Student: The target is a bacterial gamma-glutamylcyclotransferase AIG2-like domain-containing protein: MNNNNHLRLFVYGTLKKGFWNFDRFCTRAISIEPATTWGRLYQLPAGFPALEVPESSILATGTADPLADTRTQNTIELPENAMTRPEGDWDLVHGELMTFANPGFDLPSIDRLEAFDPNGRCVYKRVLVAIESNDFIQPVWLYHYNPGHIAERIPSGKWR

The starting design is an 88-residue minibinder: DDDDDDDDDDDEKFGKKIFEKLVKMIEEAVKNGTDDIDKEEIKSLLEKVQNFDWYYYFKMFFLKYAAKFAKKNPKMKKYFKFFGEFFA

Structure prediction before any mutation:
Amino acid sequence: MNNNNHLRLFVYGTLKKGFWNFDRFCTRAISIEPATTWGRLYQLPAGFPALEVPESSILATGTADPLADTRTQNTIELPENAMTRPEGDWDLVHGELMTFANPGFDLPSIDRLEAFDPNGRCVYKRVLVAIESNDFIQPVWLYHYNPGHIAERIPSGKWR
Amino acid sequence: DDDDDDDDDDDEKFGKKIFEKLVKMIEEAVKNGTDDIDKEEIKSLLEKVQNFDWYYYFKMFFLKYAAKFAKKNPKMKKYFKFFGEFFA
Repeated sequence: MNNNNHLRLFVYGTLKKGFWNFDRFCTRAISIEPATTWGRLYQLPAGFPALEVPESSILATGTADPLADTRTQNTIELPENAMTRPEGDWDLVHGELMTFANPGFDLPSIDRLEAFDPNGRCVYKRVLVAIESNDFIQPVWLYHYNPGHIAERIPSGKWR
Repeated sequence: DDDDDDDDDDDEKFGKKIFEKLVKMIEEAVKNGTDDIDKEEIKSLLEKVQNFDWYYYFKMFFLKYAAKFAKKNPKMKKYFKFFGEFFA
């Protein structure tokens, strides 16, 4: 359990099963489960979604090394109240938990799609947060972007 | 060395140029009063865009300016929504 190199990714947009980018980037996922986390889901005018998570929920930020990020995921301790509703105006966001057995192969291309470059300019930041799936809470990576006050919030937490 | 600086500037220039080309294609479709943009042709183009080093700049321009164009011409909004689904 503790020594696998399986990276977990929470997806909430076009990487979800049945959307354009699933077939391009996610067909090698070894499991896909419904999952939730606390955040604000936005419909961007650019046509794709953004997920803002509370700053206090961020456990780590992604690096250029997928195996190091998998180790961080597997060693970080969740706070006791990790999925307690955070203070403030947050929604329960619904998405899919994907597990990748070969993150060194799969993660760099997904980072590129999301325009996350840990050594340079970033559009989205890949961050580690608590995710709940099947009544089990664990650290999972996701792409976080705070679009500011001009984006249209999706209070249901479900992008399509 | 000059090579490093020139590469970044070229990538931004190409990303901007490709974004402007997409906007122009959308403007022409709206002007002609048709919903008949060839979605499969554009999907193929966008897949190629994602494989280039200048993709970061293309996505940045898309994020920065799509709302402005959709506000200026609401008929363009559905096209930006459609193509935006391809980028994340």

Where do they meet?

Tutor: The binder's third helix lies against target Pro45, Ala46, Phe48, Leu113 and Val123. Its second and fourth helices reach target Trp20 and Arg24, and its tail touches Thr14. All structures and binding effects here are computed, not measured.

Student: Binder Gln50 hydrogen-bonds to target Arg24. What does Q50R do?

Tutor: Predicted affinity falls, and the variant has no reliable pose. Putting a positive charge beside Arg24 may replace a hydrogen bond with repulsion.

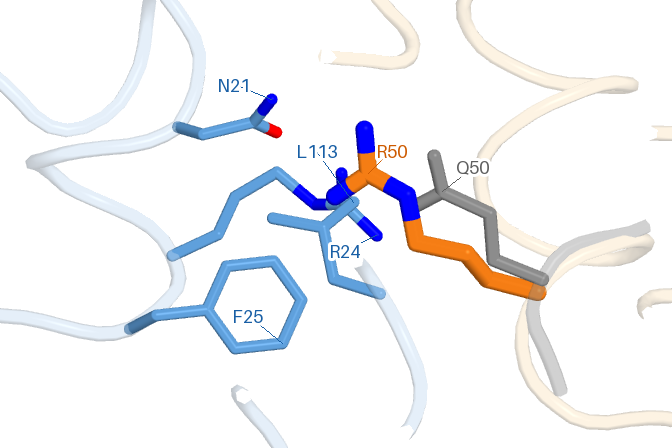
Q50R, overlaid on the parent's pose near target Arg24 and Phe25, with the old side chain gray, the new one orange and target residues blue. Throughout, dashed lines are the polar contacts of just the one model drawn; the discussion ignores those that don't recur across predictions.

Student: Binder Asp53 forms a salt bridge with target Arg112, while Ala88 touches Phe48 and hydrogen-bonds through its backbone to Thr14. What about D53Y with A88N?

Tutor: The pair underperforms in silico, and its placement is uncertain. Tyrosine cannot keep the salt bridge, and asparagine may crowd the tail, so either could be responsible.

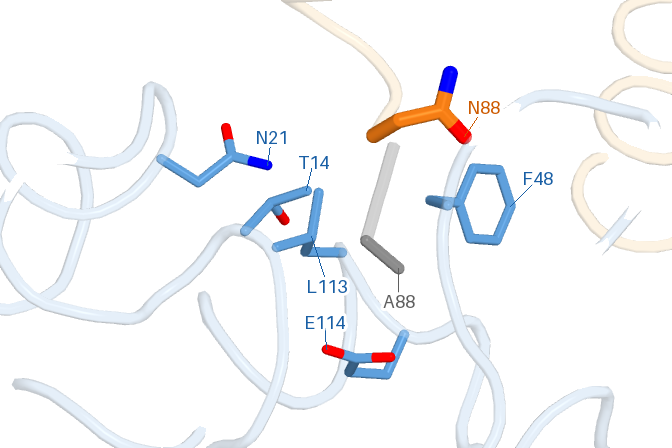
A88N near target Thr14, Asn21 and Phe48.

Student: Next are Y56F and F86M. Binder Tyr56 rests on target Ala115, and Phe86 lies against Trp20 and Arg24, with a backbone hydrogen bond to Asn21.

Tutor: Predicted binding is weaker, with no dependable pose. One mutation removes a hydroxyl and the other an aromatic ring, and their effects can't be separated.

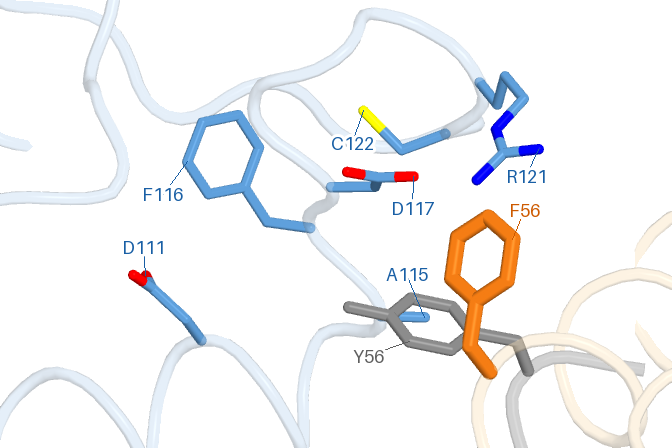
Y56F near target Ala115, Asp117 and Arg121.

Student: Binder Ala67 touches target Pro45, and Gly84 grazes Ala46, Gly47 and Phe48. How do A67I and G84Y fare?

Tutor: Together they are computed to be unfavorable. No clear pose emerges, but both add bulk close to the target, where room may be limited.

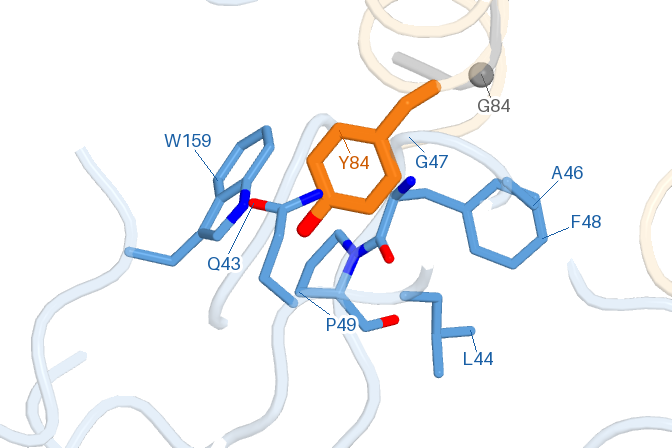
G84Y, overlaid on the parent's pose near target Ala46, Gly47 and Phe48.

Student: Binder Leu63 packs against target Phe48. Does L63I matter?

Tutor: Predicted affinity rises sharply. Ile63 keeps Phe48 and also reaches target Leu44 and Tyr145. Elsewhere, binder Lys59 gains contact with Val123, and Asp8 forms a salt bridge with Arg121. Isoleucine is the same size as leucine but branches nearer the backbone, which probably fits this hydrophobic patch more closely. This variant becomes the parent sequence.

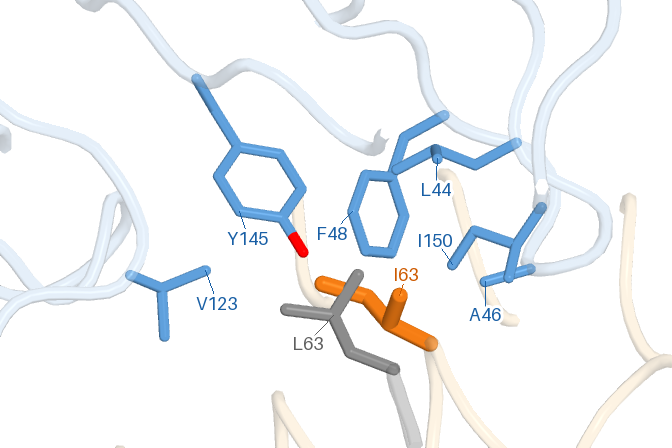
L63I among target Leu44, Phe48 and Tyr145.

Student: Binder Tyr55 and Lys59 both hydrogen-bond to the backbone of target Leu113. Tyr55 also packs against Leu113 and Ala115, while Lys59 touches Phe48, Val123 and Tyr124 and pairs with Glu114. What happens with Y55H and K59R?

Tutor: Predicted binding is much weaker, and the pose becomes unreliable. Histidine may be too short to replace tyrosine's hydrogen bond, or arginine's broad tip may not fit. The parent sequence stays.

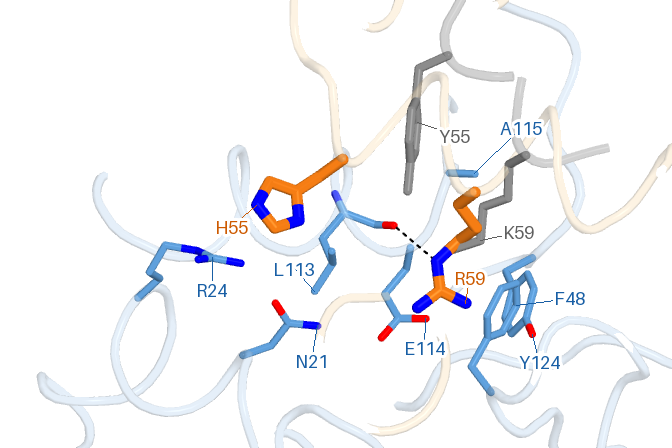
Y55H and K59R near target Phe48, Leu113 and Glu114.

Student: And E85Q with F86A? Binder Glu85 has a salt bridge to target Arg160 and a backbone hydrogen bond to Asn21. Phe86 touches Trp20, and its backbone bonds to Arg24.

Tutor: This variant underperforms in silico. Gln85 keeps the Asn21 bond and touches Thr14 and Trp20, and Ala86 still meets Trp20. However, the salt bridge and the Arg24 bond are gone. Losing the charge, the ring or both could explain the drop.

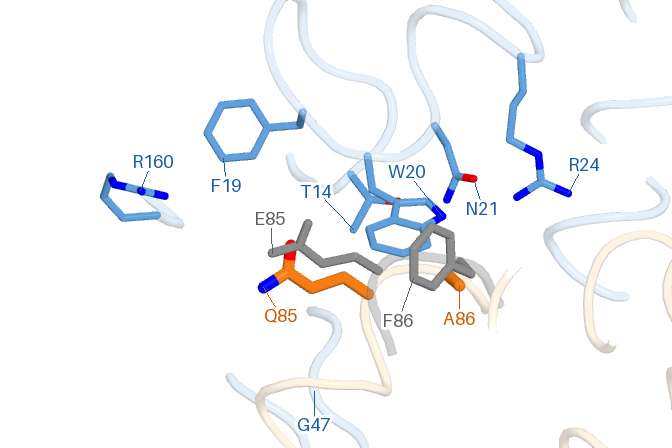
E85Q and F86A near target Trp20, Arg24 and Arg160.

Student: Binder Phe87 only brushes target Phe48 and Leu113. What does F87M change?

Tutor: Predicted affinity is about the same. Met87 settles against Phe48, so a flexible hydrophobic chain seems an adequate substitute for the ring. The parent sequence keeps Phe87.

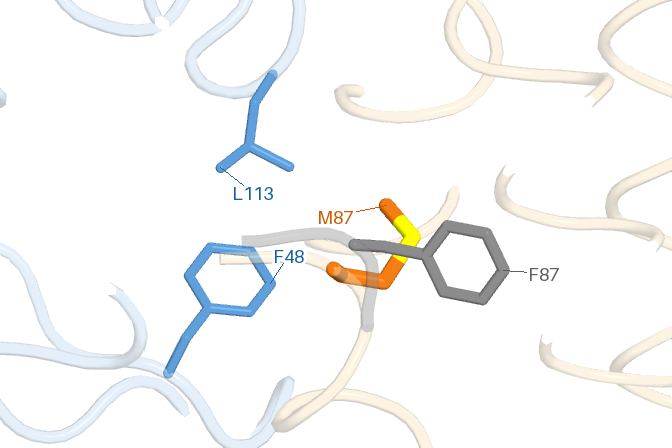
F87M beside target Phe48 and Leu113.

Student: Then come L46H and G84T. Binder Leu46 has no consistent target contact, and Gly84 skims target Ala46 and Phe48.

Tutor: They are computed to be strongly unfavorable. His46 makes no lasting contact either. Thr84 presses against target Trp20, Gly47 and Phe48, while binder Glu85 loses its bonds to Asn21 and Arg160, and Phe86 leaves Trp20. Threonine may displace that end of the helix, though histidine could also disturb the binder's own packing.

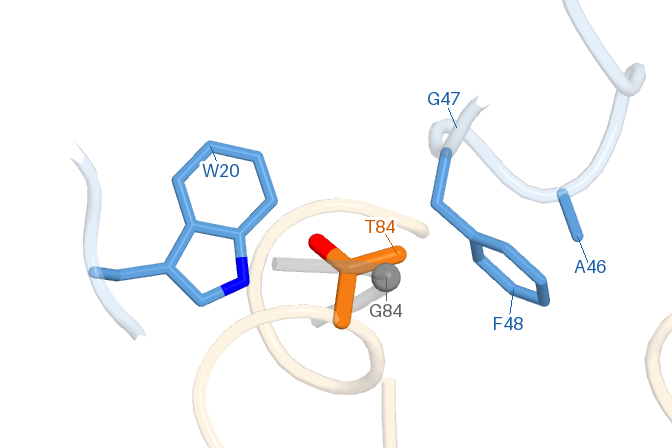
G84T near target Trp20, Gly47 and Phe48.

Student: What about L46Y with F86I? Binder Leu46 is largely clear of the target, and Phe86 contacts Trp20 and Arg24.

Tutor: Predicted affinity drops. Tyr46 reaches target Trp20, Arg24 and Phe25, while Ile86 keeps Trp20 and moves its backbone hydrogen bond from Arg24 to Asn21. The contacts don't explain the loss. Every replacement of Phe86 has accompanied a decline, but always alongside another mutation.

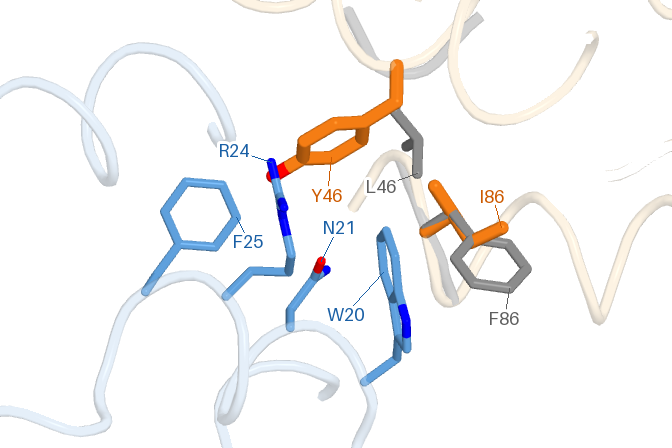
L46Y and F86I near target Trp20, Arg24 and Phe25.

Student: In this parent sequence, binder Gln50 just grazes target Arg112. How does Q50R do here?

Tutor: Predicted binding is again weaker. Arg50 packs against target Phe25 and Leu113 but sits near the positive Arg24. Some contacts appear elsewhere, yet binder Ile63 loses Tyr145 and Glu85 loses Asn21. Charge repulsion is a plausible reason for both Q50R results.

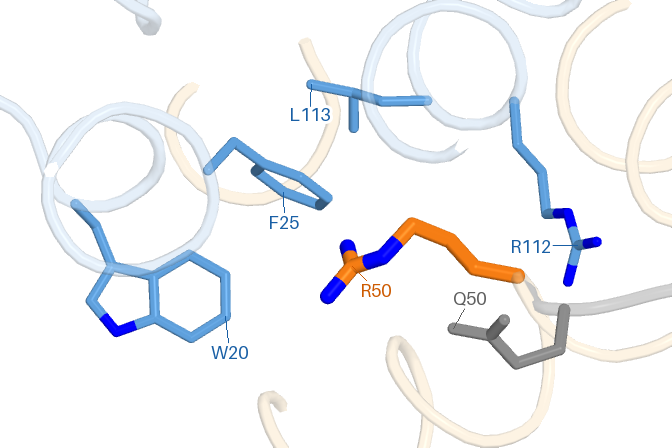
Q50R near target Phe25, Arg112 and Leu113.

Student: Binder Ala66 sits against target Pro45 and Ala46. What does A66G do?

Tutor: Predicted affinity falls steeply, leaving no trustworthy pose. Glycine removes the methyl group that makes those contacts and tends to destabilize helices. Both effects may contribute.

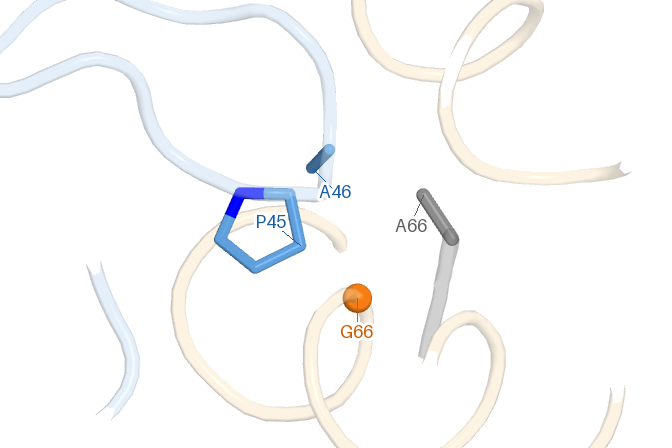
A66G beside target Pro45 and Ala46.

Student: Now V49L with K59L. Binder Val49 has no stable target contact. Lys59 packs against target Phe48, Val123 and Tyr124 and bonds to Leu113 and Glu114.

Tutor: The pair outperforms the parent sequence in silico and replaces it. Leu59 keeps Phe48 and Val123 while giving up the hydrogen bond and salt bridge. Leu49 makes no regular contact, and binder Ala67 shifts from target Pro45 to Ile150. Burying lysine's charge may cost more than its bonds repay, making leucine a better match, though Leu49 could help within the binder.

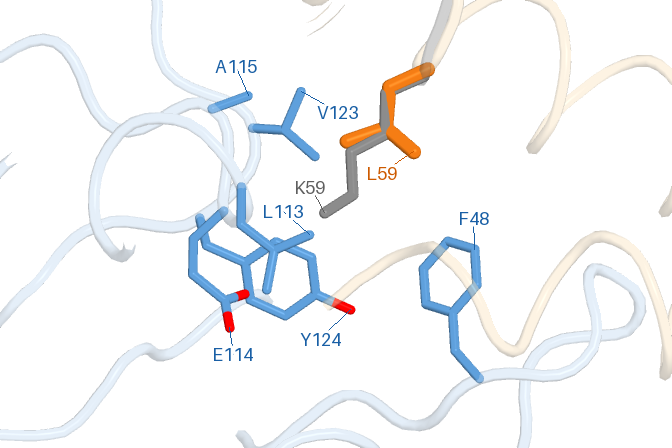
K59L near target Phe48, Glu114 and Val123.

Student: Binder Ala66 still touches target Pro45 and Ala46. What about A66G in this background?

Tutor: It is computed to be unfavorable, though less severely than before. Gly66 scarcely reaches Pro45 and loses Ala46, supporting the idea that the methyl group provides useful packing.

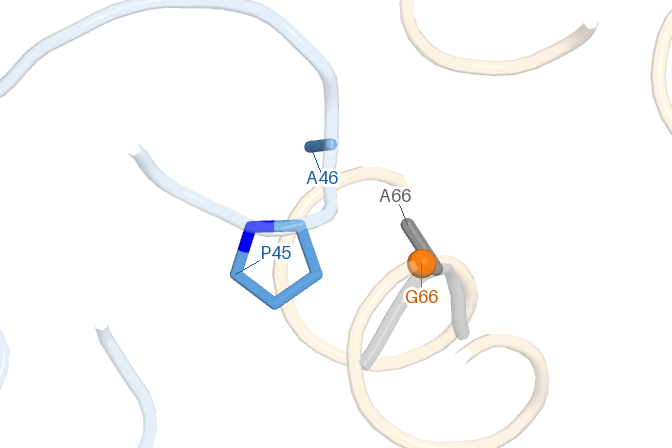
A66G in the updated parent sequence, beside target Pro45 and Ala46.

Student: Binder Leu22 has no persistent target contact, and Leu59 lies against target Phe48 and Val123. How do L22I and L59K fare?

Tutor: Predicted binding is far weaker. Ile22 remains off the interface. Lys59 recovers its bonds to Leu113 and Glu114 but misses Val123, while binder Ile63 loses Tyr145 and Ala66 loses Pro45. This fits a preference for leucine at 59, although L22I may share the blame.

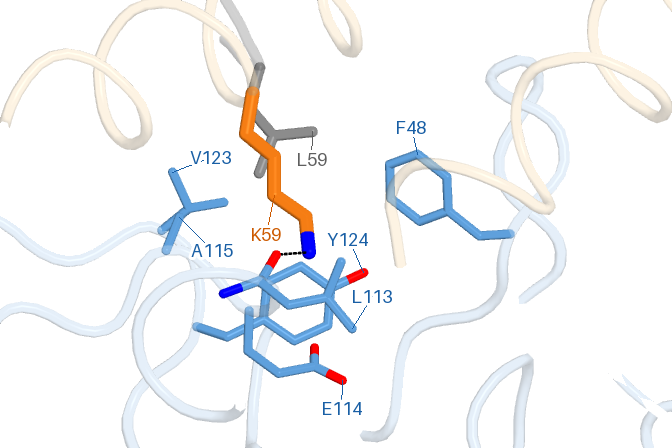
L59K near target Phe48, Leu113 and Glu114.

Student: Binder Glu47 packs against target Trp20 and Arg24, and Phe80 against Ala46. What do E47D and F80Y do?

Tutor: They underperform in silico. Asp47 forms a salt bridge with Arg24 but loses the packing, and Tyr80 touches Pro45 as well as Ala46. Glutamate's extra length may matter for covering Trp20, or the added hydroxyl may suit that nonpolar patch poorly.

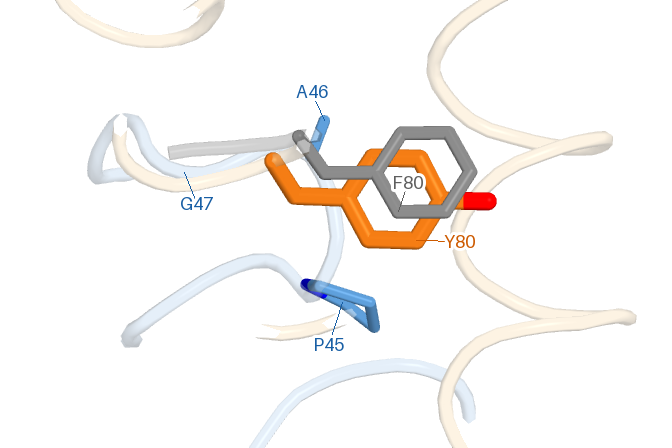
F80Y near target Pro45, Ala46 and Gly47.

Student: And F80W with K81Y? Binder Phe80 touches target Ala46, and Lys81 sits near the similarly charged Arg160.

Tutor: Predicted affinity hardly moves, so the parent sequence stays. Trp80 keeps Ala46, and Tyr81 just skims Gly47. The like-charge pairing disappears, but so does binder Glu85's salt bridge to Arg160, and these may offset each other.

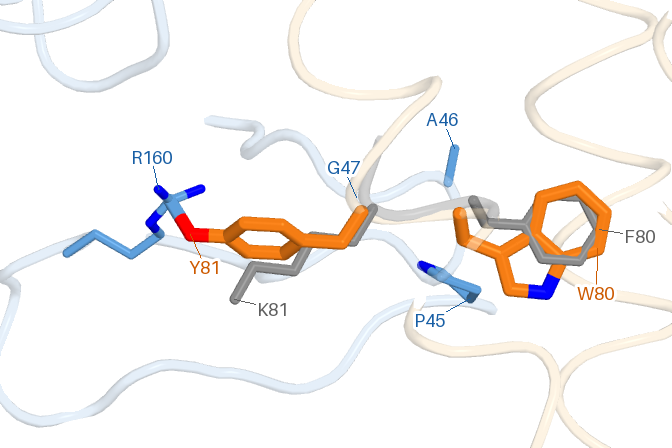
F80W and K81Y near target Ala46, Gly47 and Arg160.

Student: Binder Phe62 packs against target Ala46 and Phe48. Phe87 now touches Phe48 too, with backbone hydrogen bonds to Thr14 and Asn21. What about F62Y with F87M?

Tutor: Predicted binding is stronger, and both mutations are kept. Tyr62 preserves the packing and adds a hydrogen bond to the backbone of target Ala46, while Met87 retains the contacts of Phe87. Since F87M alone made little difference earlier, the new hydroxyl is the likelier cause, though that comparison involves a different parent sequence.

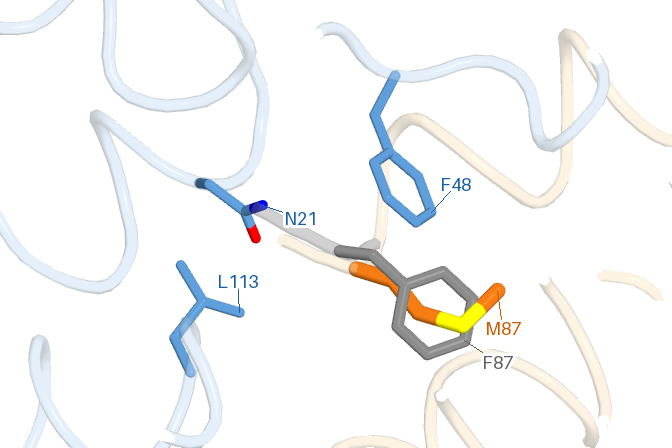
F87M near target Asn21, Phe48 and Leu113.

Student: Which design is best overall?

Tutor: That last variant, which carries V49L, K59L, F62Y, L63I and F87M. It far outperforms the starting design in silico and has a confidently predicted interface.

Its sequence is: DDDDDDDDDDDEKFGKKIFEKLVKMIEEAVKNGTDDIDKEEIKSLLEKLQNFDWYYYFLMFYIKYAAKFAKKNPKMKKYFKFFGEFMA

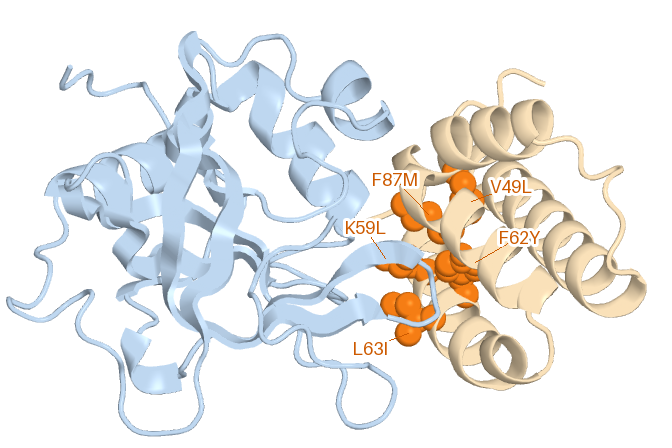
The final complex, with the target pale blue, the binder pale orange and side chains that differ from the start shown as orange spheres.

Student: So what does this target want from a binder?

Tutor: The predictions favor close hydrophobic packing around target Phe48. The clearest evidence is for isoleucine at binder position 63, reaching Tyr145, and alanine at 66, against Pro45 and Ala46. Paired mutations also support leucine at 59, against Val123, and tyrosine at 62, bonding to the Ala46 backbone. Position 87 accepts methionine or phenylalanine.

Around that core, the favored design keeps binder Tyr55 bonded to target Leu113, Tyr56 and Tyr57 against Arg121, and Phe86 on Trp20. Binder Glu47 and Glu85 pair with target Arg24 and Arg160, and the tail's backbone bonds to Thr14 and Asn21. No variant tests these individually.

The predictions argue against arginine at 50, near target Arg24, and glycine at 66. Less certainly, they disfavor a positive charge at 59, a larger residue in place of Gly84, and removing the ring at 86.